Scientist: The target is a class I SAM-dependent methyltransferase from Symmachiella.

Target sequence: MSKVAQRGALIELIRDHFGQPQKGAQIGVCDGKTSEALLGSFGRLELLMIDKWSDQKDCRPAIQNTSRFSSRRQIFSCPTCHPKALELAPTAGLDFVIIDAGHLKNSYFRSMQDWFDKVKLGGLFCGCDYGKSDQPGVIEAVQRWAKKMGRGKADKFHVTKLGHVWWTTRVAE

Starting minibinder sequence: SEEEEWQKAFLTNFGLLLEDMLKNNPKVVEQAKAEVGVTLEELKKASAEIKKKFYKEYIKFLAAAR

Predicted structure:
């Protein structure tokens, strides 16, 4: 139920900002059900799907669940600390980035740090699991990033009414 | 370590990833194979080191093509 509400919140948020997004990235993919929902909801979307797929057995489902959209998505097994993975997205070239990786505050924070600069000016920077009781480090990571890295770069942070999705937009420095 | 954990998962998943790469970016796969100096059949049976080298080249060529 919470995953369904989170997917719904992401789709509505993106639709409200763009109508028809063209380029996005999902950092943290698991079984690809959220990726499938994004690709199915936005017919012009090209999606980067990035995950380590460590010991989760989710890589095969991620490929299979998105196979009908294969021409509009790219799948990468890359750790977020791998500099070559960050070259896959142009600086300020994405309509949105979704942070859905890492349960620990340091991993979540690092993903935010690595991927924010890929968001267009006026683009959507958002993430999952905000305020979930079993992932308390997410709030801390987001608040720390907003304070240390986001000042002058990101607008006011918001949280969706349902679905535990935080979001902001990239602004000019 | 995080790198060791990723390498184990990457090697376990390599066949699935390669099938997807071949379906979606066959020209990039050709460039990466040529750079590493392996045929596709050699790559499927290759050491962890060769598979990682191939993947680094694949990402490099894919990024350059976009």
């Amino acid at each position: 139920m919470s995953k369904v509400a989170q997917r719904g919140a992401l789709i509505e948020l993106i639709r409200d900002h763009f109508g028809q997004p063209q380029k996005g990235a999902q950092i943290g993919v698991c079984d690809g059900k959220t990726s499938e929902a994004l690709l199915g909801s936005f017919g012009r979307l090209e999606l980067l799907m990035i995950d380590k797929w460590s010991d989760q057995k989710d890589c095969r489902p991620a490929i299979q669940n998105t196979s009908r959209f294969s021409s509009r998505r790219q799948i990468f097994s890359c750790p977020t600390c791998h500099p070559k993975a960050l070259e896959l997205a142009p600086t300020a070239g994405l309509d949105f980035v979704i942070i859905d990786a890492g349960h620990l505050k340091n991993s979540y924070f690092r993903s935010m740090q690595d991927w924010f600069d890929k968001v267009k000016l006026g683009g959507l920077f958002c993430g999952c699991d905000y305020g979930k009781s079993d992932q308390p480090g997410v709030i801390e990571a987001v608040q720390r990033w907003a304070k240390k890295m986001g000042r002058g770069k990101a607008d006011k942070f918001h949280v969706t009414k349902l679905g535990h999705v935080w979001w902001t937009t990239r602004v000019a420095e | 370590s995080e790198e060791e954990e990723w390498q184990k998962a990457f090697l376990t998943n390599f066949g699935l990833l390669l099938e997807d790469m071949l379906k979606n970016n066959p020209k990039v796969v050709e460039q990466a194979k040529a750079e590493v100096g392996v045929t596709l059949e050699e790559l499927k049976k290759a050491s962890a080191e060769i598979k990682k080298k191939f993947y680094k080249e694949y990402i490099k060529f894919l990024a350059a093509a976009r």

Colleague: All structures and outcomes here are computed predictions, not measurements.

Scientist: The first trial puts histidine in place of the binder's Asn13, in helix 1. What happens?

Colleague: It is predicted to bind much more weakly. Asparagine rests against the target's Cys59, while histidine also reaches Trp53 and hydrogen-bonds to Ser77. However, the binder shifts, and its Trp6 and Leu17 lose packing against Ser77. The ring may disturb the helix's seating in this design.

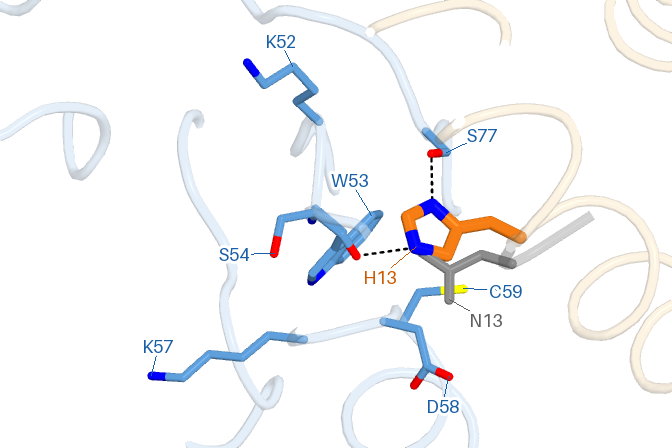
Histidine in place of Asn13 near the target's Trp53, Cys59 and Ser77, with the old side chain gray, the new one orange and target residues blue. Dashes in these pictures mark polar contacts in a single prediction; the text counts only contacts that most of the models share.

Scientist: What about histidine in place of Asn25, in the binder's loop?

Colleague: Predicted affinity decreases. Either residue hydrogen-bonds to the target's Gln74, but the binder's Ile59 loses contact with the target's Lys84 and Leu88, so the cost may arise away from the loop.

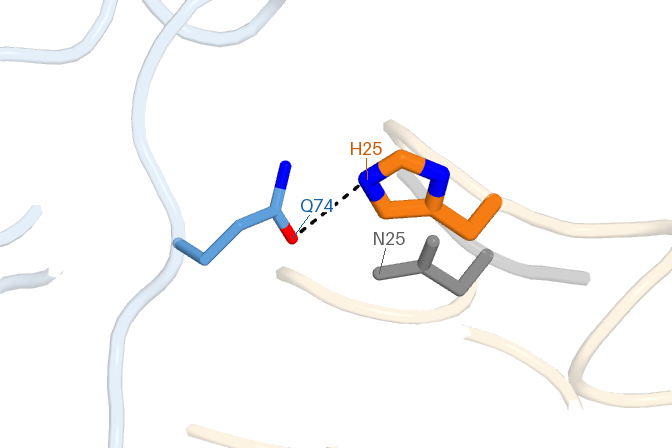
Histidine in place of Asn25, beside the target's Gln74.

Scientist: And phenylalanine in place of the binder's Leu62, in helix 4?

Colleague: That is predicted to strengthen binding, and it becomes the template. Leucine meets only the target's Phe76, whereas phenylalanine also reaches Leu48, Gln74 and Leu88. The larger ring probably covers this mostly hydrophobic patch better.

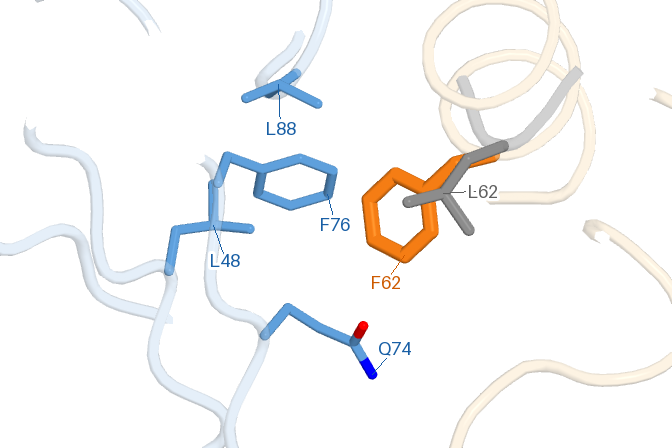
Phenylalanine in place of Leu62, among the target's Leu48, Gln74, Phe76 and Leu88.

Scientist: Next, the binder takes proline in place of Gly15, phenylalanine in place of Leu16, histidine in place of Asn25 and leucine in place of Phe62.

Colleague: Predicted affinity decreases sharply. Position 62 retreats to the target's Phe76 alone, and position 16 keeps Arg60 but loses Asp58 and Cys59. Proline makes no lasting contact and could distort helix 1. No one replacement can be singled out.

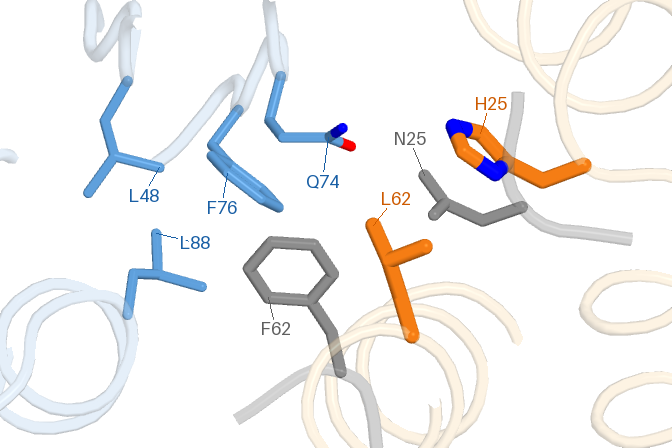
Leucine in place of Phe62 and histidine in place of Asn25, with the target's Leu48, Gln74, Phe76 and Leu88.

Scientist: Suppose the binder has histidine in place of both Asn13 and Asn25, tyrosine in place of Lys52 and leucine in place of Ile59.

Colleague: This is predicted to bind more tightly, and all four replacements enter the template. The pose shifts. The binder's Lys52 had no stable contact, but tyrosine lies against the target's Phe76, Lys84 and Leu88, hydrogen-bonding to Glu87 and the Lys84 backbone. It takes over the patch from position 59, which moves to the target's Gln74. The binder's His13 spreads onto the target's Trp53, Ser54 and Ser77, and His25 trades Gln74 for hydrogen bonds to Ser70. Each histidine alone weakened predicted binding, so context seems to matter. Tyrosine is a plausible contributor, though it isn't isolated.

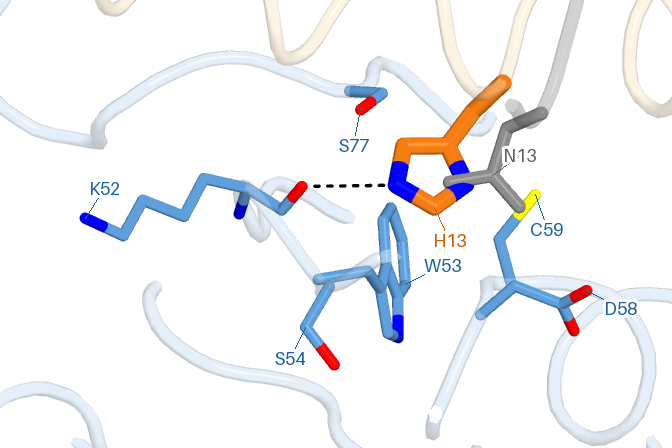
Histidine in place of Asn13, near the target's Trp53, Ser54, Asp58, Cys59 and Ser77.

Scientist: How about phenylalanine in place of both Leu17 and Arg66, leucine in place of Glu19 and arginine in place of Tyr55?

Colleague: The binder is predicted to bind far more weakly, with no reliable placement on the target. In the template, Leu17 and Tyr55 contact the target's Ile75, while Glu19 and Arg66 form salt bridges with its Arg60 and Glu46. Changing them together may remove too much support.

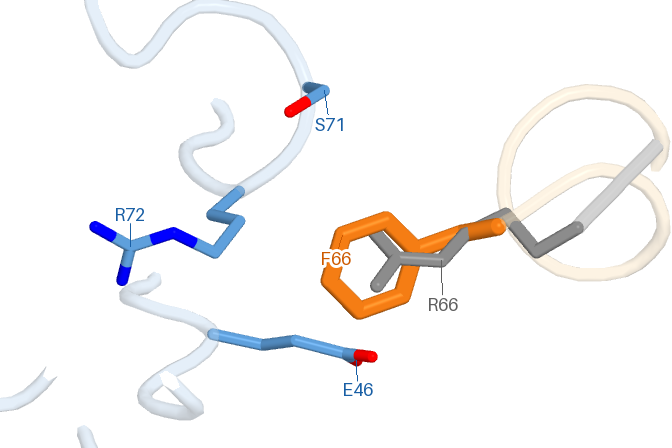
Phenylalanine in place of Arg66, laid onto the template's pose near the target's Glu46, Ser71 and Arg72.

Scientist: And aspartate in place of the binder's Glu3?

Colleague: Predicted affinity is essentially unchanged, so the template stays. Both acids only graze the target's His82, so shortening the side chain probably gives up little.

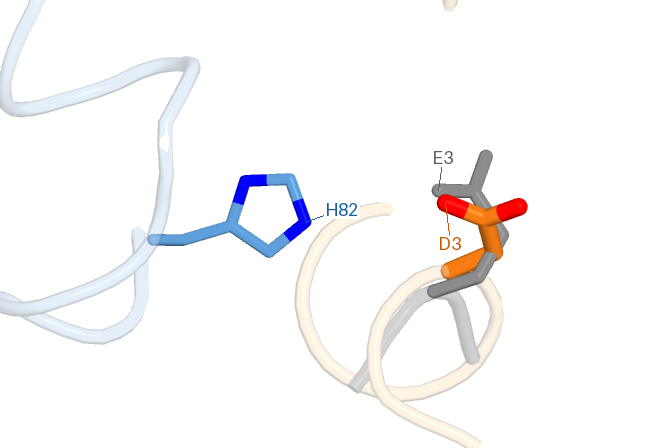
Aspartate in place of Glu3, near the target's His82.

Scientist: What if the binder has arginine in place of both Ala9 and Leu59, phenylalanine in place of Leu17 and histidine in place of Tyr55?

Colleague: That is predicted to weaken binding greatly. Arg9 brings positive charge close to the target's Lys52, and His55 keeps the hydrogen bond to the target's Ile75 backbone but loses Leu88. Phe17 and Arg59 gain contacts, yet repulsion or crowding may outweigh them.

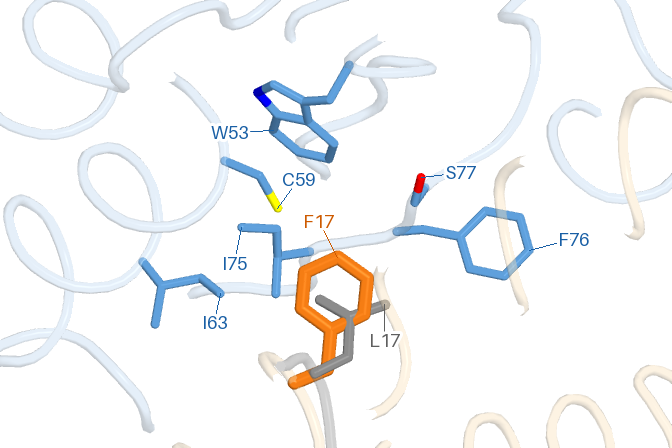
Phenylalanine in place of Leu17, among the target's Cys59, Ile63, Ile75, Phe76 and Ser77.

Scientist: What does asparagine in place of the binder's His13 do?

Colleague: Predicted affinity holds about level. Asparagine covers less surface but hydrogen-bonds to the target's Ser77 and Trp53 backbone. The template keeps histidine, although its earlier gain apparently doesn't depend on it.

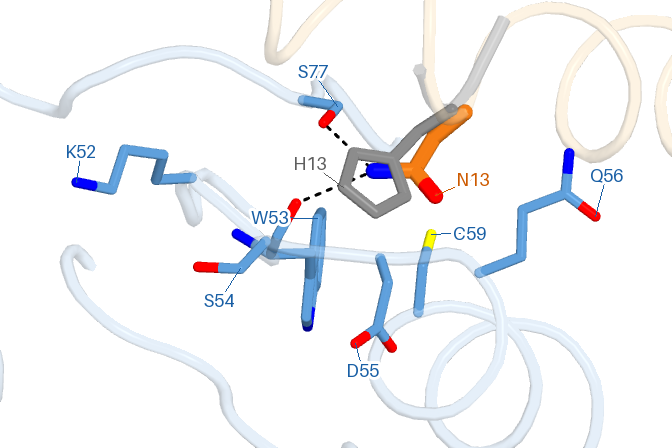
Asparagine in place of His13, near the target's Trp53, Cys59 and Ser77.

Scientist: Now take phenylalanine in place of the binder's Trp6 and Tyr52, alanine in place of Leu16 and methionine in place of Leu17.

Colleague: It is predicted to bind about as tightly, and isn't kept. Phe52 loses tyrosine's hydrogen bonds but still covers the target's Phe76, Lys84 and Leu88, suggesting that the ring matters more than the hydroxyl. Phe6 stays against the target's Pro79 and His82. Ala16 touches less and Met17 more, so effects could be cancelling.

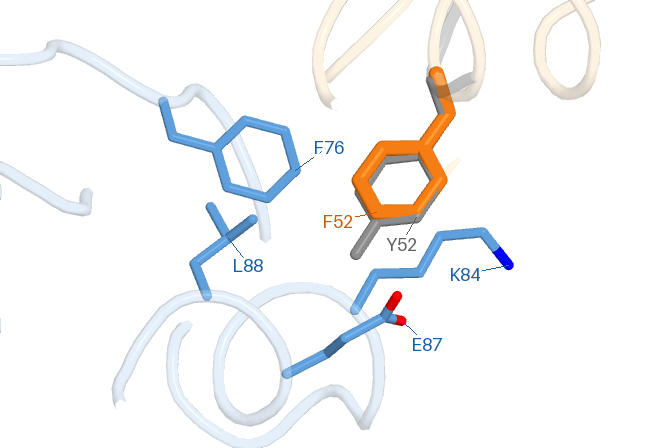
Phenylalanine in place of Tyr52, with the target's Phe76, Lys84, Glu87 and Leu88.

Scientist: And isoleucine in place of the binder's Leu16, aspartate in place of Glu49, methionine in place of Phe62 and tyrosine in place of Arg66?

Colleague: There is little change in predicted affinity, and the template stands. Isoleucine preserves leucine's contacts. Salt bridges to the target's Lys84 and Glu46 disappear, so they seem dispensable. Since the pose shifted, position 62 meets only the target's Ser71, which methionine also reaches.

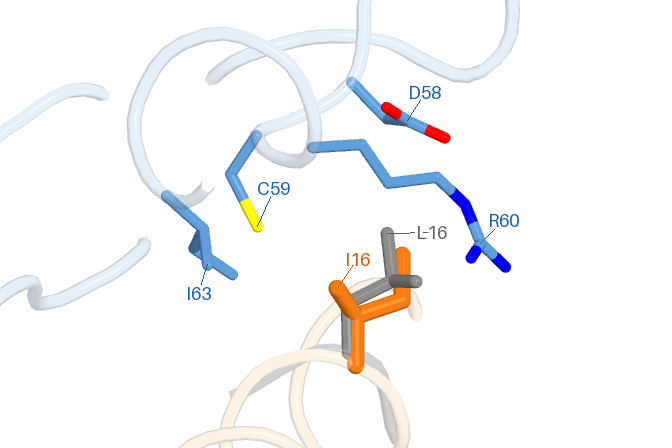
Isoleucine in place of Leu16, beside the target's Asp58, Cys59 and Arg60.

Scientist: Consider arginine in place of the binder's Glu2 and Leu59, with leucine in place of Asn24 and Tyr55.

Colleague: This is predicted to bind more weakly. Arg2 turns a salt bridge with the target's Arg110 into a meeting of like charges, and Leu24 only brushes Ser70. Leu55 loses the target's Leu88 and the hydrogen bond to Ile75. Arg59 reaches Leu88, apparently without making up the difference.

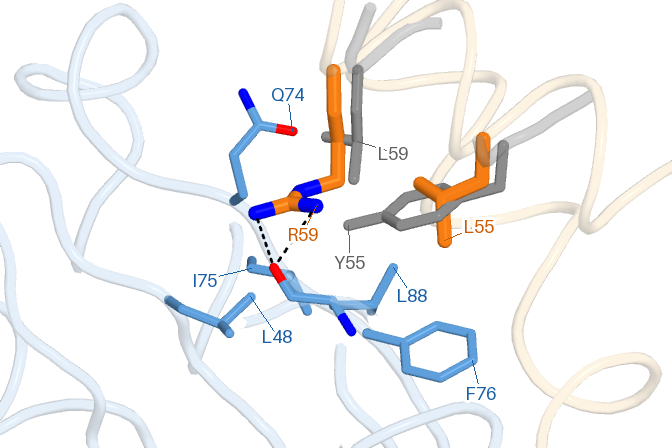
Leucine in place of Tyr55 and arginine in place of Leu59, near the target's Gln74, Ile75, Phe76 and Leu88.

Scientist: What about glutamine in place of the binder's Glu2, threonine in place of Asp20, leucine in place of Tyr55 and lysine in place of Leu59?

Colleague: Predicted affinity decreases steeply. The binder adopts a different pose, with these residues near the target's Ser133, Pro136, Ile139 and Gly152. Losing Asp20's salt bridge to the target's Arg73 along with Tyr55's contacts may undermine the original site.

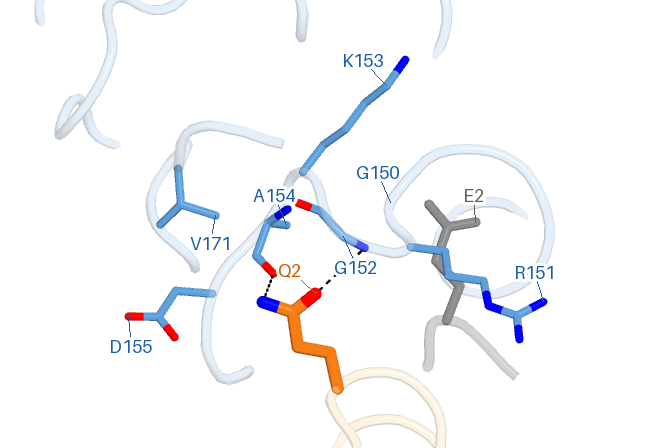
Glutamine in place of Glu2 near the target's Gly152 and Ala154, with the old binder laid onto the new pose.

Scientist: And just leucine in place of the binder's Glu2?

Colleague: Predicted binding is much the same, so glutamate stays. Leucine gives up the salt bridge to the target's Arg110 and settles against Pro79, Cys81 and His82, which may compensate.

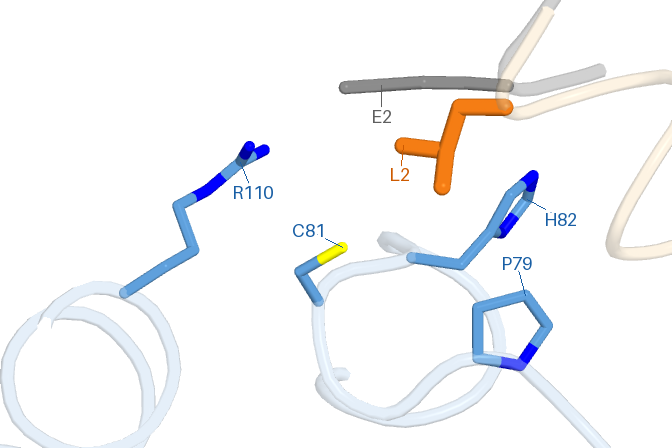
Leucine in place of Glu2, with the target's Pro79, Cys81, His82 and Arg110.

Scientist: Then the binder takes phenylalanine in place of Leu17, tryptophan in place of His25, aspartate in place of Tyr52 and histidine in place of Arg66.

Colleague: The combination is predicted to weaken binding. Phe17 touches more of the target, but the pose shifts, Trp25 lacks the hydrogen bonds to the target's Ser70, and Asp52 and His66 make no persistent contact. A short acid seems poorly suited to the hydrophobic patch tyrosine covered.

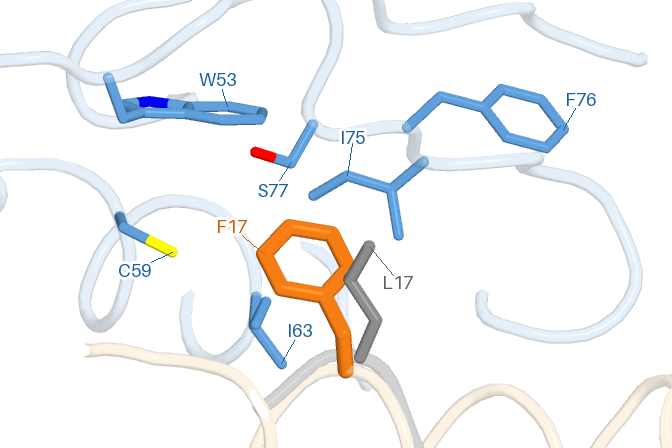
Phenylalanine in place of Leu17, near the target's Trp53, Cys59, Ile63, Ile75 and Phe76.

Scientist: What does phenylalanine in place of Leu17 do alone?

Colleague: Predicted affinity decreases. Leucine touches only the target's Ile75, while the ring adds Cys59, Ile63, Phe76 and Ser77, so its own contacts don't explain the loss. The binder's His25 loses its hydrogen bond to the target's Ser70 backbone. Perhaps the rigid ring crowds a space that flexible methionine can fit.

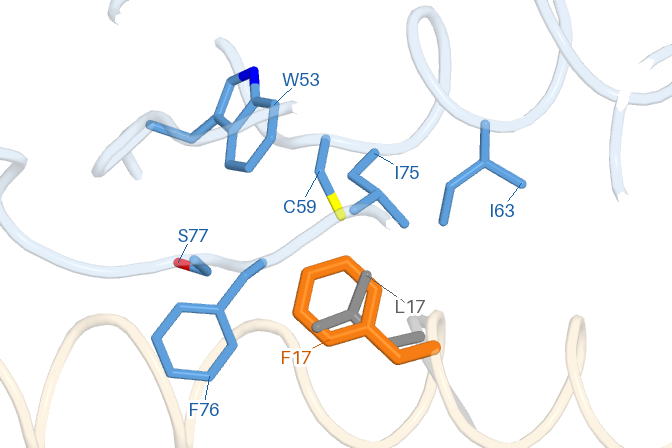
Phenylalanine in place of Leu17, with the target's Cys59, Ile63, Ile75, Phe76 and Ser77.

Scientist: And asparagine in place of the binder's His13, lysine in place of Glu19, valine in place of Ile50 and leucine in place of Phe62?

Colleague: Predicted affinity hardly moves. Asn13 hydrogen-bonds to the target's Ser77, Leu62 still meets Ser71, and position 50 stays off the interface. Lys19 drops the salt bridge to the target's Arg60, which seems nonessential.

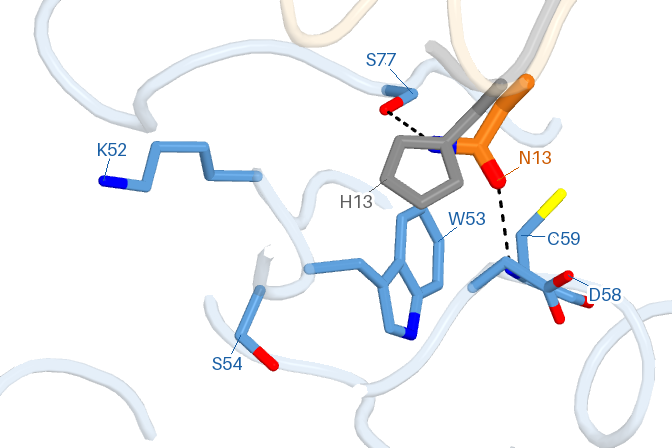
Asparagine in place of His13, beside the target's Cys59 and Ser77.

Scientist: Which design is best overall?

Colleague: The template from the fifth trial, carrying His13, His25, Tyr52, Leu59 and Phe62. It is predicted to bind much more tightly than the starting binder, with a confidently modelled interface.

Its sequence: SEEEEWQKAFLTHFGLLLEDMLKNHPKVVEQAKAEVGVTLEELKKASAEIKYKFYKEYLKFFAAAR

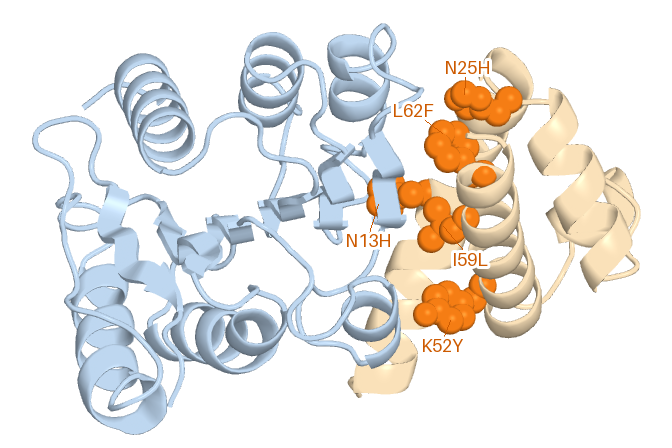
The final complex, with the target pale blue, the binder pale orange and side chains that differ from the start as orange spheres.

Scientist: So what does this target want from a binder?

Colleague: The predictions favor covering the target's Ile75, Phe76, Lys84 and Leu88 with an aromatic ring at binder position 52 and tyrosine at 55, beside leucine at 59, though none was changed alone. Phenylalanine at 62 is favored when it can reach that patch.

Along binder helix 1, they favor an aromatic at 6, alanine at 9, asparagine or histidine at 13 depending on the pose, and leucine or methionine at 17. Asp20 facing the target's Arg73 and His25 facing its Ser70 look worth keeping, while the salt bridges from binder positions 2, 19, 49 and 66 appear replaceable.

They disfavor phenylalanine at 17 and, on evidence from combined replacements, proline within helix 1, charged residues at 52, 55 or 59, and positive charge near the target's Lys52 or Arg110.